User: What chemical problem does this site on the DUF309 domain-containing protein from Bellilinea caldifistulae pose for a 94-residue minibinder?

Target: MEQSRYGKLHPQAGIGIELFNKGEYFEAHEALELAWREEPGPVREFYRGILQIGVAYHHILNGNYRGAVKMFNRAKKWLAAYPAFYRGVNLAQLKDDALQAEKRLIELGMENIHQFERDLLKPILLEGTPE

Starting binder: SLEEFKGKLSPSDREQFKEELKLAREMRKKLDEGKKISKKEWDDFREMTDTRLSLRADLNGEALKDFKKELDKVKKDPEAFVELQIDFLEKLLQ

Expert: The mostly helical site mixes greasy side chains with both kinds of charge, so a binder must cover nonpolar surface while finding partners for polar groups. The target offers F26, W36, V55 and M71 for packing, acidic E30, E33 and E45, and basic R37, R48 and R74. The binder meets it mainly with helix 3. Every structure and binding change here comes from a model's assessment of each variant's interface, not from measurement.

User: The starting binder is the baseline. What do Q16H and T51W do?

Expert: Predicted binding is essentially unchanged, so neither is kept. In helix 2, H16 trades contact with target E30 for F26. In helix 3, W51 leaves target V55, packs against W36, R48, L51 and Q52, and hydrogen-bonds to E33. Binder E47 loses its salt bridge to target R74, so gains and losses may cancel.

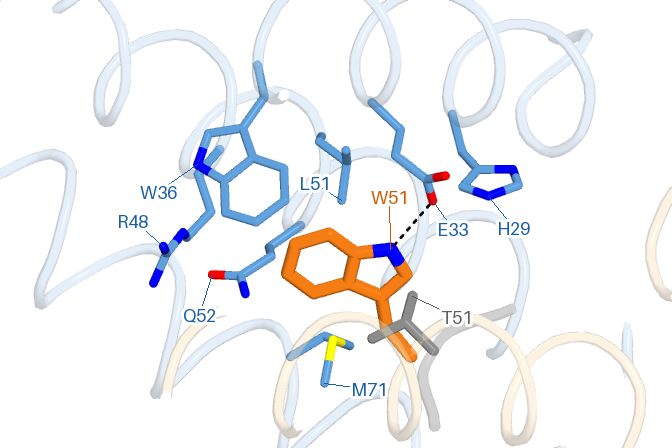
T51W near target E33, W36, R48, L51 and Q52, with the old side chain gray, the new one orange and target residues blue. Here and below, any dashes link polar atoms that lie close in one sampled model; the text goes by what most predictions agree on, which may be fewer bonds.

User: How about E47S with T51H?

Expert: Predicted binding is sharply reduced, and the model cannot place the binder reliably. E47, in helix 3, ordinarily pairs with target R48 and R74 and hydrogen-bonds to Q52. Serine lacks that charge and reach, while histidine puts a polar ring beside target V55. Either could be responsible.

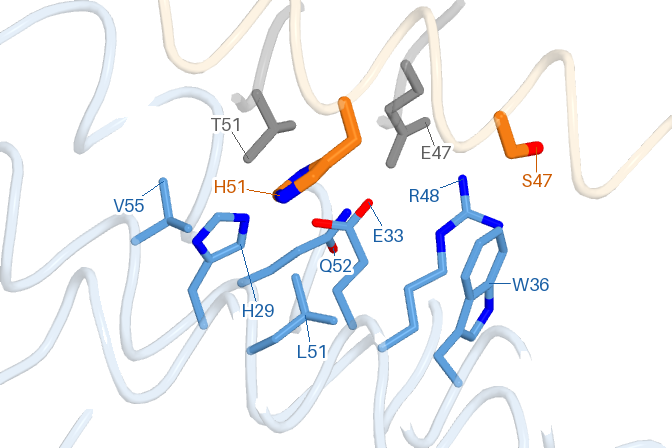
T51H and E47S near target R48, Q52 and V55.

User: What happens with M48G and L59I?

Expert: This pair reduces predicted binding. Both sit in helix 3. M48 lies against target E33, W36 and R48, whereas glycine makes no lasting contact and tends to loosen helices. I59 keeps target F26 but loses H58. Thinner packing is a plausible cause.

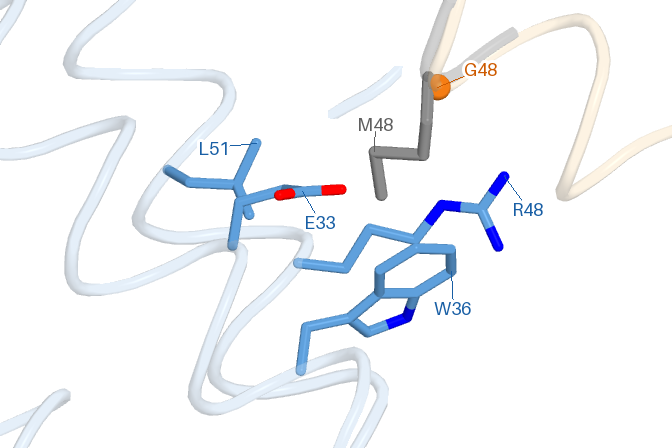
M48G near target E33, W36 and R48.

User: And L55Q with L59Q?

Expert: Predicted binding is greatly reduced, with no dependable docking arrangement. Both leucines cover target F26 and H58, and L55, also in helix 3, reaches H29 and V55 too. Polar amides probably make poor replacements on this largely nonpolar patch.

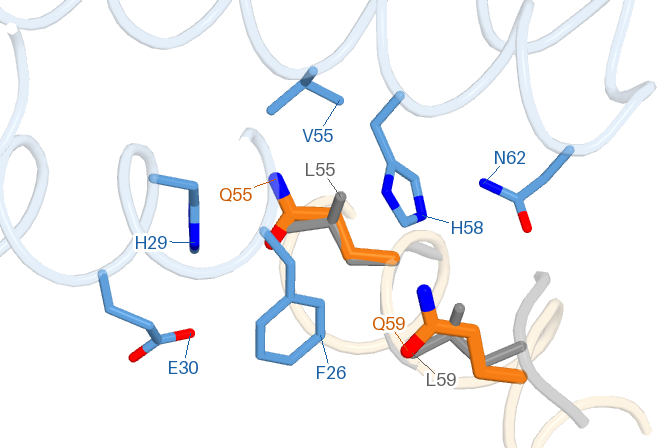
L55Q and L59Q, overlaid on the baseline pose, near target F26, H29, V55 and H58.

User: What does the trial of M48S and D58E show?

Expert: It shows strongly reduced predicted binding. S48 swaps methionine's broad packing for a hydrogen bond to target E33. In helix 3, E58 keeps aspartate's hydrogen bonds to target H59 and N64 and adds H58, but binder L55 loses its backbone bond to that histidine. New hydrogen bonds apparently do not offset the losses.

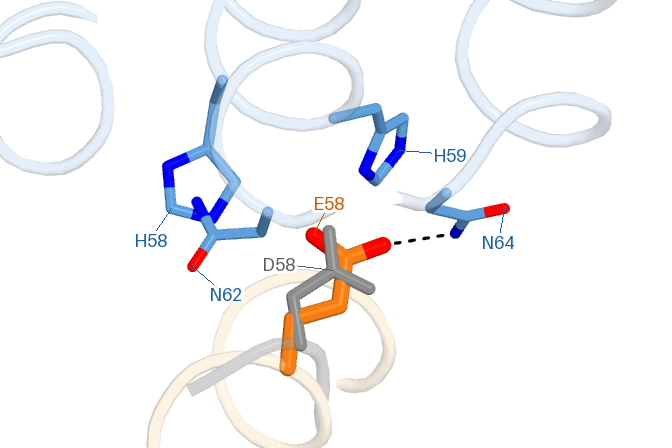
D58E near target H58, H59, N62 and N64.

User: How do R52Q and S54Y fare?

Expert: Predicted binding is much reduced, and the binder's position becomes uncertain. In helix 3, R52 forms a salt bridge with target E33, which neutral glutamine cannot reproduce. S54 only grazes target H59, and a tyrosine there may cause crowding.

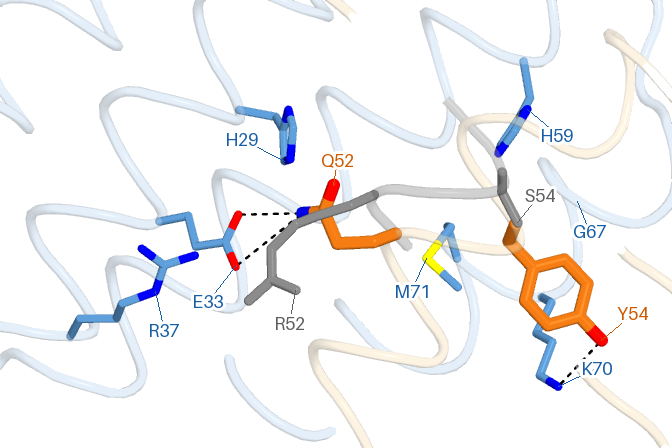
S54Y and R52Q near target E33, R37 and H59.

User: What about K22E and T49I?

Expert: Predicted binding is improved, and both changes enter the baseline. Neither position 22 in helix 2 nor 49 in helix 3 touches the target consistently, before or after. Elsewhere, binder D44 gains a salt bridge to target R44, M48 shifts from target R48 to R37, and L23 eases off R37. The effect may be indirect; the contacts do not explain it.

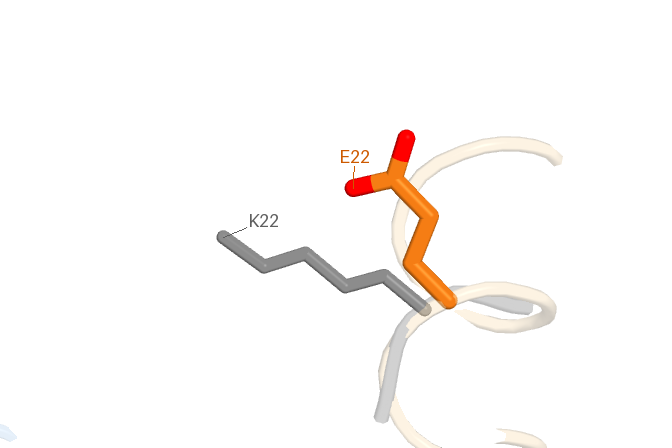
K22E, with no target residue close enough to draw.

User: From that baseline, what do L23M and D58E do?

Expert: They reduce predicted binding severely. In helix 2, M23 loses leucine's faint contact with target R37. E58 leaves target H58, H59, N62 and N64 and merely brushes P42, while binder Q16, E19 and D44 lose polar links. Both trials containing D58E fare badly, hinting that aspartate's shorter reach matters, though neither isolates it.

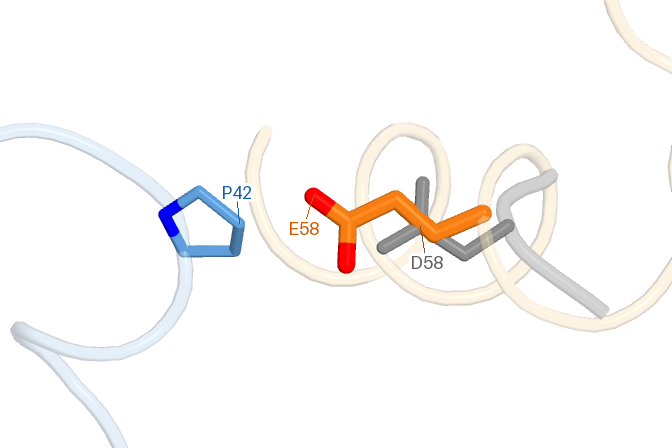
D58E near target P42, with the old binder overlaid on the new pose.

User: What follows from E47R and K68R?

Expert: Predicted binding is heavily reduced, and no trustworthy complex emerges. R47 replaces a salt bridge to target R48 with a positive charge facing R48 and R74, so repulsion is likely. K68R, in helix 4, retains the positive charge already near target K70.

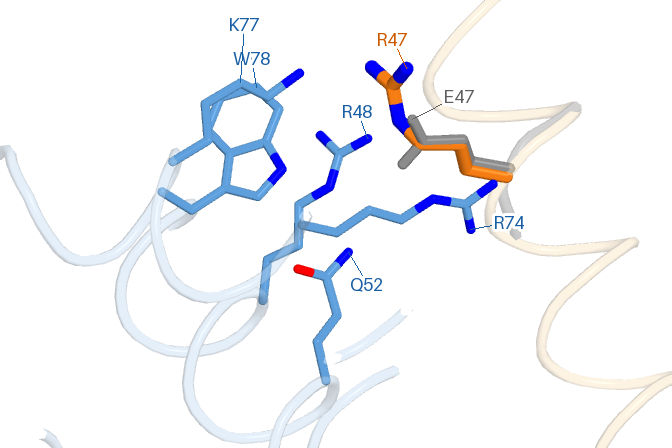
E47R, overlaid on the baseline pose, near target R48, Q52 and R74.

User: And R56Q with L59V?

Expert: Here predicted binding is greatly reduced. In helix 3, R56 rests against target F26, and L59 against F26 and H58. The binder shifts, and neither replacement holds a target contact. Shorter side chains may cover the phenylalanine too poorly to anchor this end.

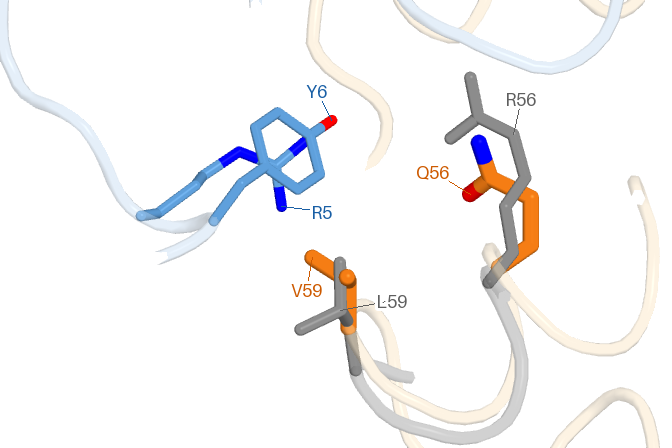
L59V and R56Q near target R5 and Y6, with the old binder overlaid on the new pose.

User: How does Q16N with D44P compare?

Expert: Predicted binding is reduced. The shorter N16 loses the hydrogen bond to target E30. In helix 3, P44 still touches target W36 and adds W78 and a backbone bond to R48, but forfeits aspartate's salt bridges to R44 and R48. Proline may also strain the helix.

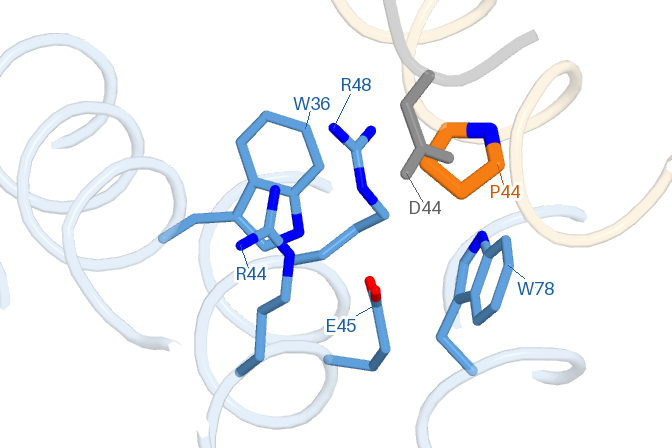
D44P near target W36, R44, R48 and W78.

User: What do Q16Y and L55R bring?

Expert: They bring a large reduction in predicted binding, with the docking left unresolved. Arginine puts a charge where leucine nestles among target F26, H29, V55 and H58, probably at a steep cost for shedding water. Tyrosine may also disrupt binder position 16's hydrogen bond to target E30.

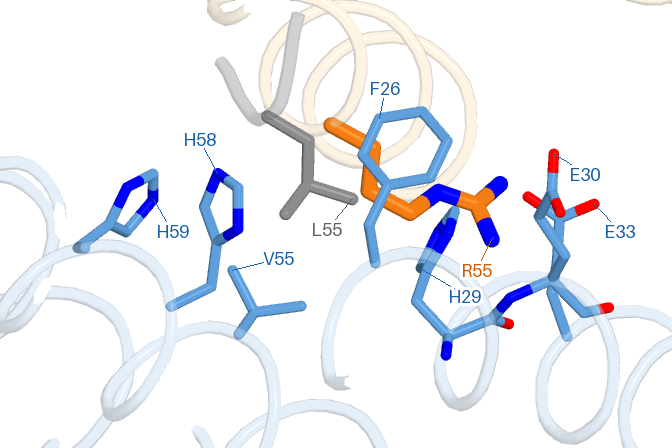
L55R, overlaid on the baseline pose, near target F26, H29, V55 and H58.

User: What about D44E and L55Q?

Expert: Predicted binding is sharply reduced, again without a credible placement. E44 keeps the charge that suits target R44 and R48, albeit with longer reach. Q55 makes a nonpolar contact polar. Its recurrence in a poor variant makes it the likelier cause, without clearing E44.

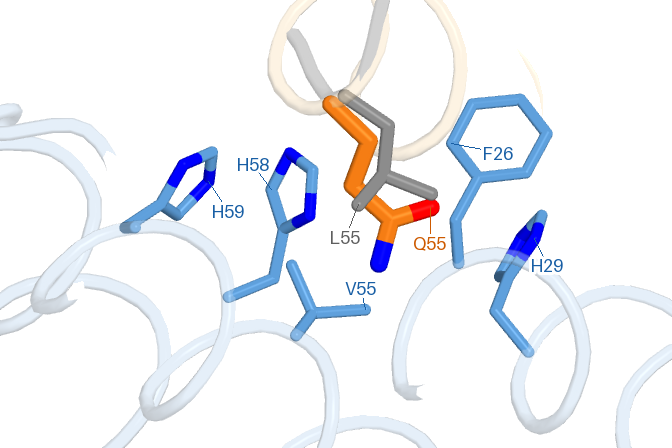
L55Q, overlaid on the baseline pose, near target F26, H29, V55 and H58.

User: How do E19Y and L23W turn out?

Expert: These helix 2 changes leave predicted binding much reduced. Y19 packs against target R37 in place of glutamate's salt bridge, and W23 reaches target W36. Meanwhile binder M48 loses target R37, and binder D44 loses target R44. The bulky rings may unsettle neighboring contacts.

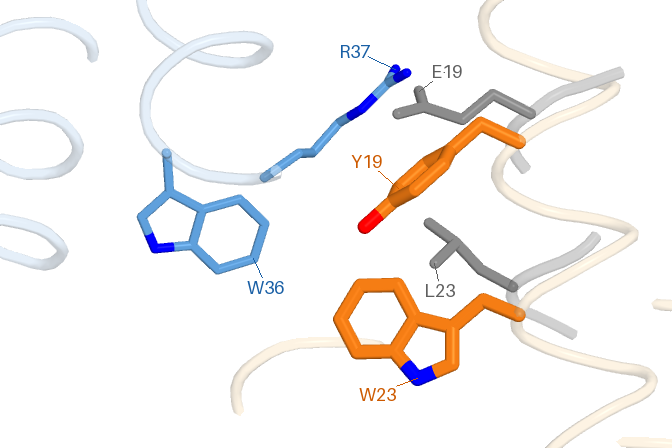
E19Y and L23W near target W36 and R37, with the old binder overlaid on the new pose.

User: And D50S with R52K?

Expert: Predicted binding is reduced in this trial. In helix 3, S50 gives up aspartate's salt bridges to target K70 and R74. K52 keeps target E33 and adds E30, which loses its hydrogen bond to binder Q16. The contacts cannot tell us which change costs more.

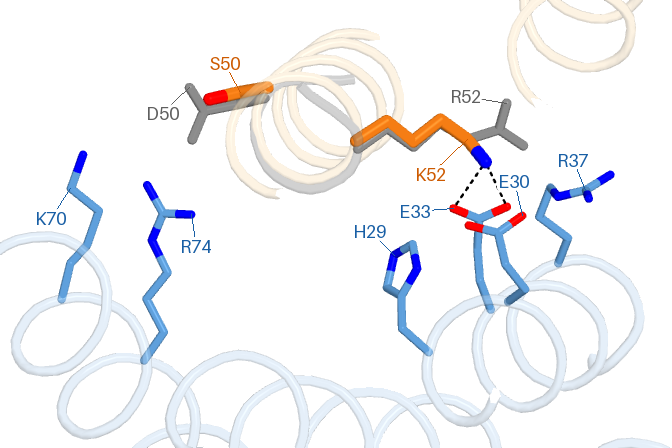
R52K and D50S near target E30, E33, K70 and R74.

User: What is the effect of E47I and L59V?

Expert: Predicted binding is strongly reduced. I47 still lies against target R74 but cannot form the salt bridge to R48. V59 loses target F26 and only skims H58 and N62. Charge pairing and nonpolar coverage weaken together, and both may matter.

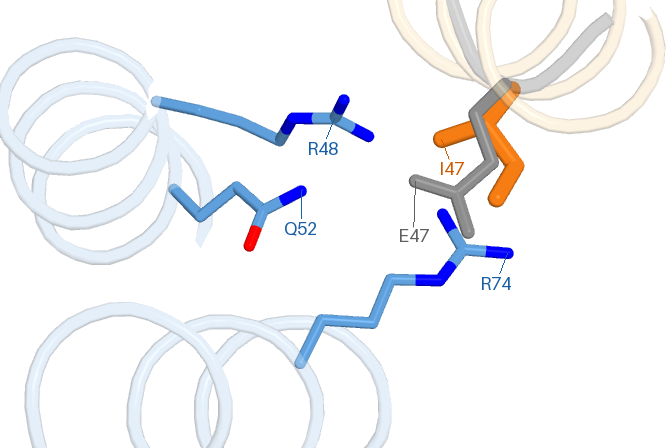
E47I near target R48, Q52 and R74.

User: What happens with D50W and T51I?

Expert: The pair improves predicted binding and joins the baseline. I51 keeps target V55 and adds M71, plausibly because replacing threonine's hydroxyl with hydrocarbon suits these greasy neighbors. W50 has no stable target contact and gives up the salt bridges to K70 and R74, so those are dispensable here. The contacts point toward isoleucine, but neither change is tested alone.

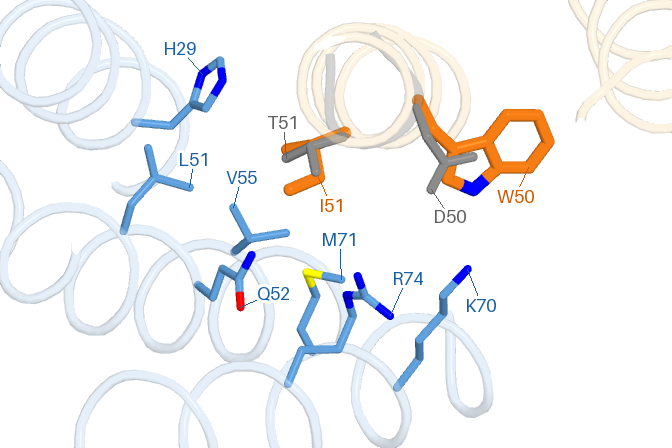
T51I and D50W near target V55, K70, M71 and R74.

User: From there, what do E47K and L59N do?

Expert: Predicted binding is greatly reduced, and the model settles on no reliable arrangement. Lysine reverses the charge that pairs with target R48 and R74, while asparagine is shorter and more polar than the leucine covering target F26 and H58. Both plausibly hurt.

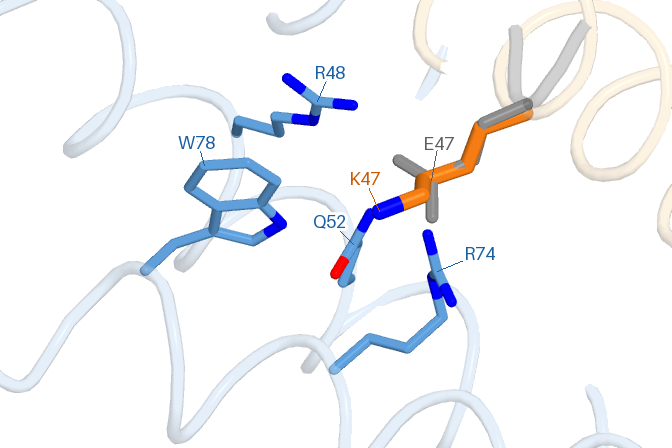
E47K, overlaid on the baseline pose, near target R48, Q52 and R74.

User: Which design is best overall?

Expert: The one carrying K22E, T49I, D50W and T51I. Its predicted binding is improved over the start, and its interface is modelled with confidence.

Final binder: SLEEFKGKLSPSDREQFKEELELAREMRKKLDEGKKISKKEWDDFREMIWIRLSLRADLNGEALKDFKKELDKVKKDPEAFVELQIDFLEKLLQ

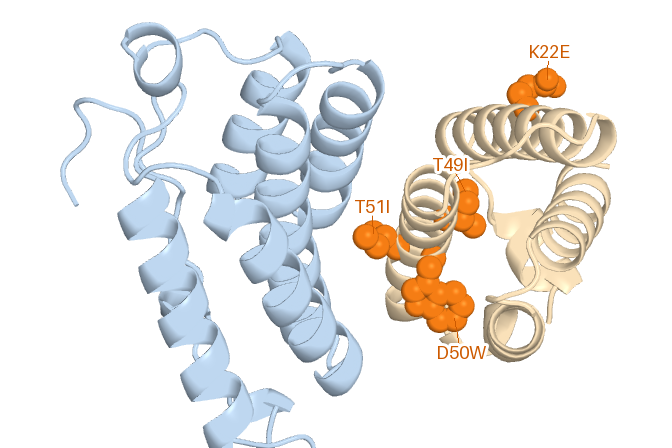
The final complex, with the target pale blue, the binder pale orange and side chains that differ from the start as orange spheres.

User: What does this target want from a binder?

Expert: The predictions favor a helix that combines nonpolar packing with well-placed charges, though paired changes leave each position's share uncertain. For packing, they favor binder L55 and L59 over target F26 and H58, R56 alongside F26, M48 against target W36, and I51 against target V55 and M71.

Around that core, they favor binder E47 facing target R48 and R74, D44 facing target R48, and R52 facing target E33. The short D58 suits target H58, H59 and N64, while binder Q16 and E19 pair with target E30 and R37.

They disfavor polar or charged replacements at binder position 55, shorter or polar ones at 59, small residues at 48, and removing or reversing the charge at 47. Proline at 44 and large aromatics together at 19 and 23 also fare poorly, so extra contacts alone are no reason to expect tighter binding.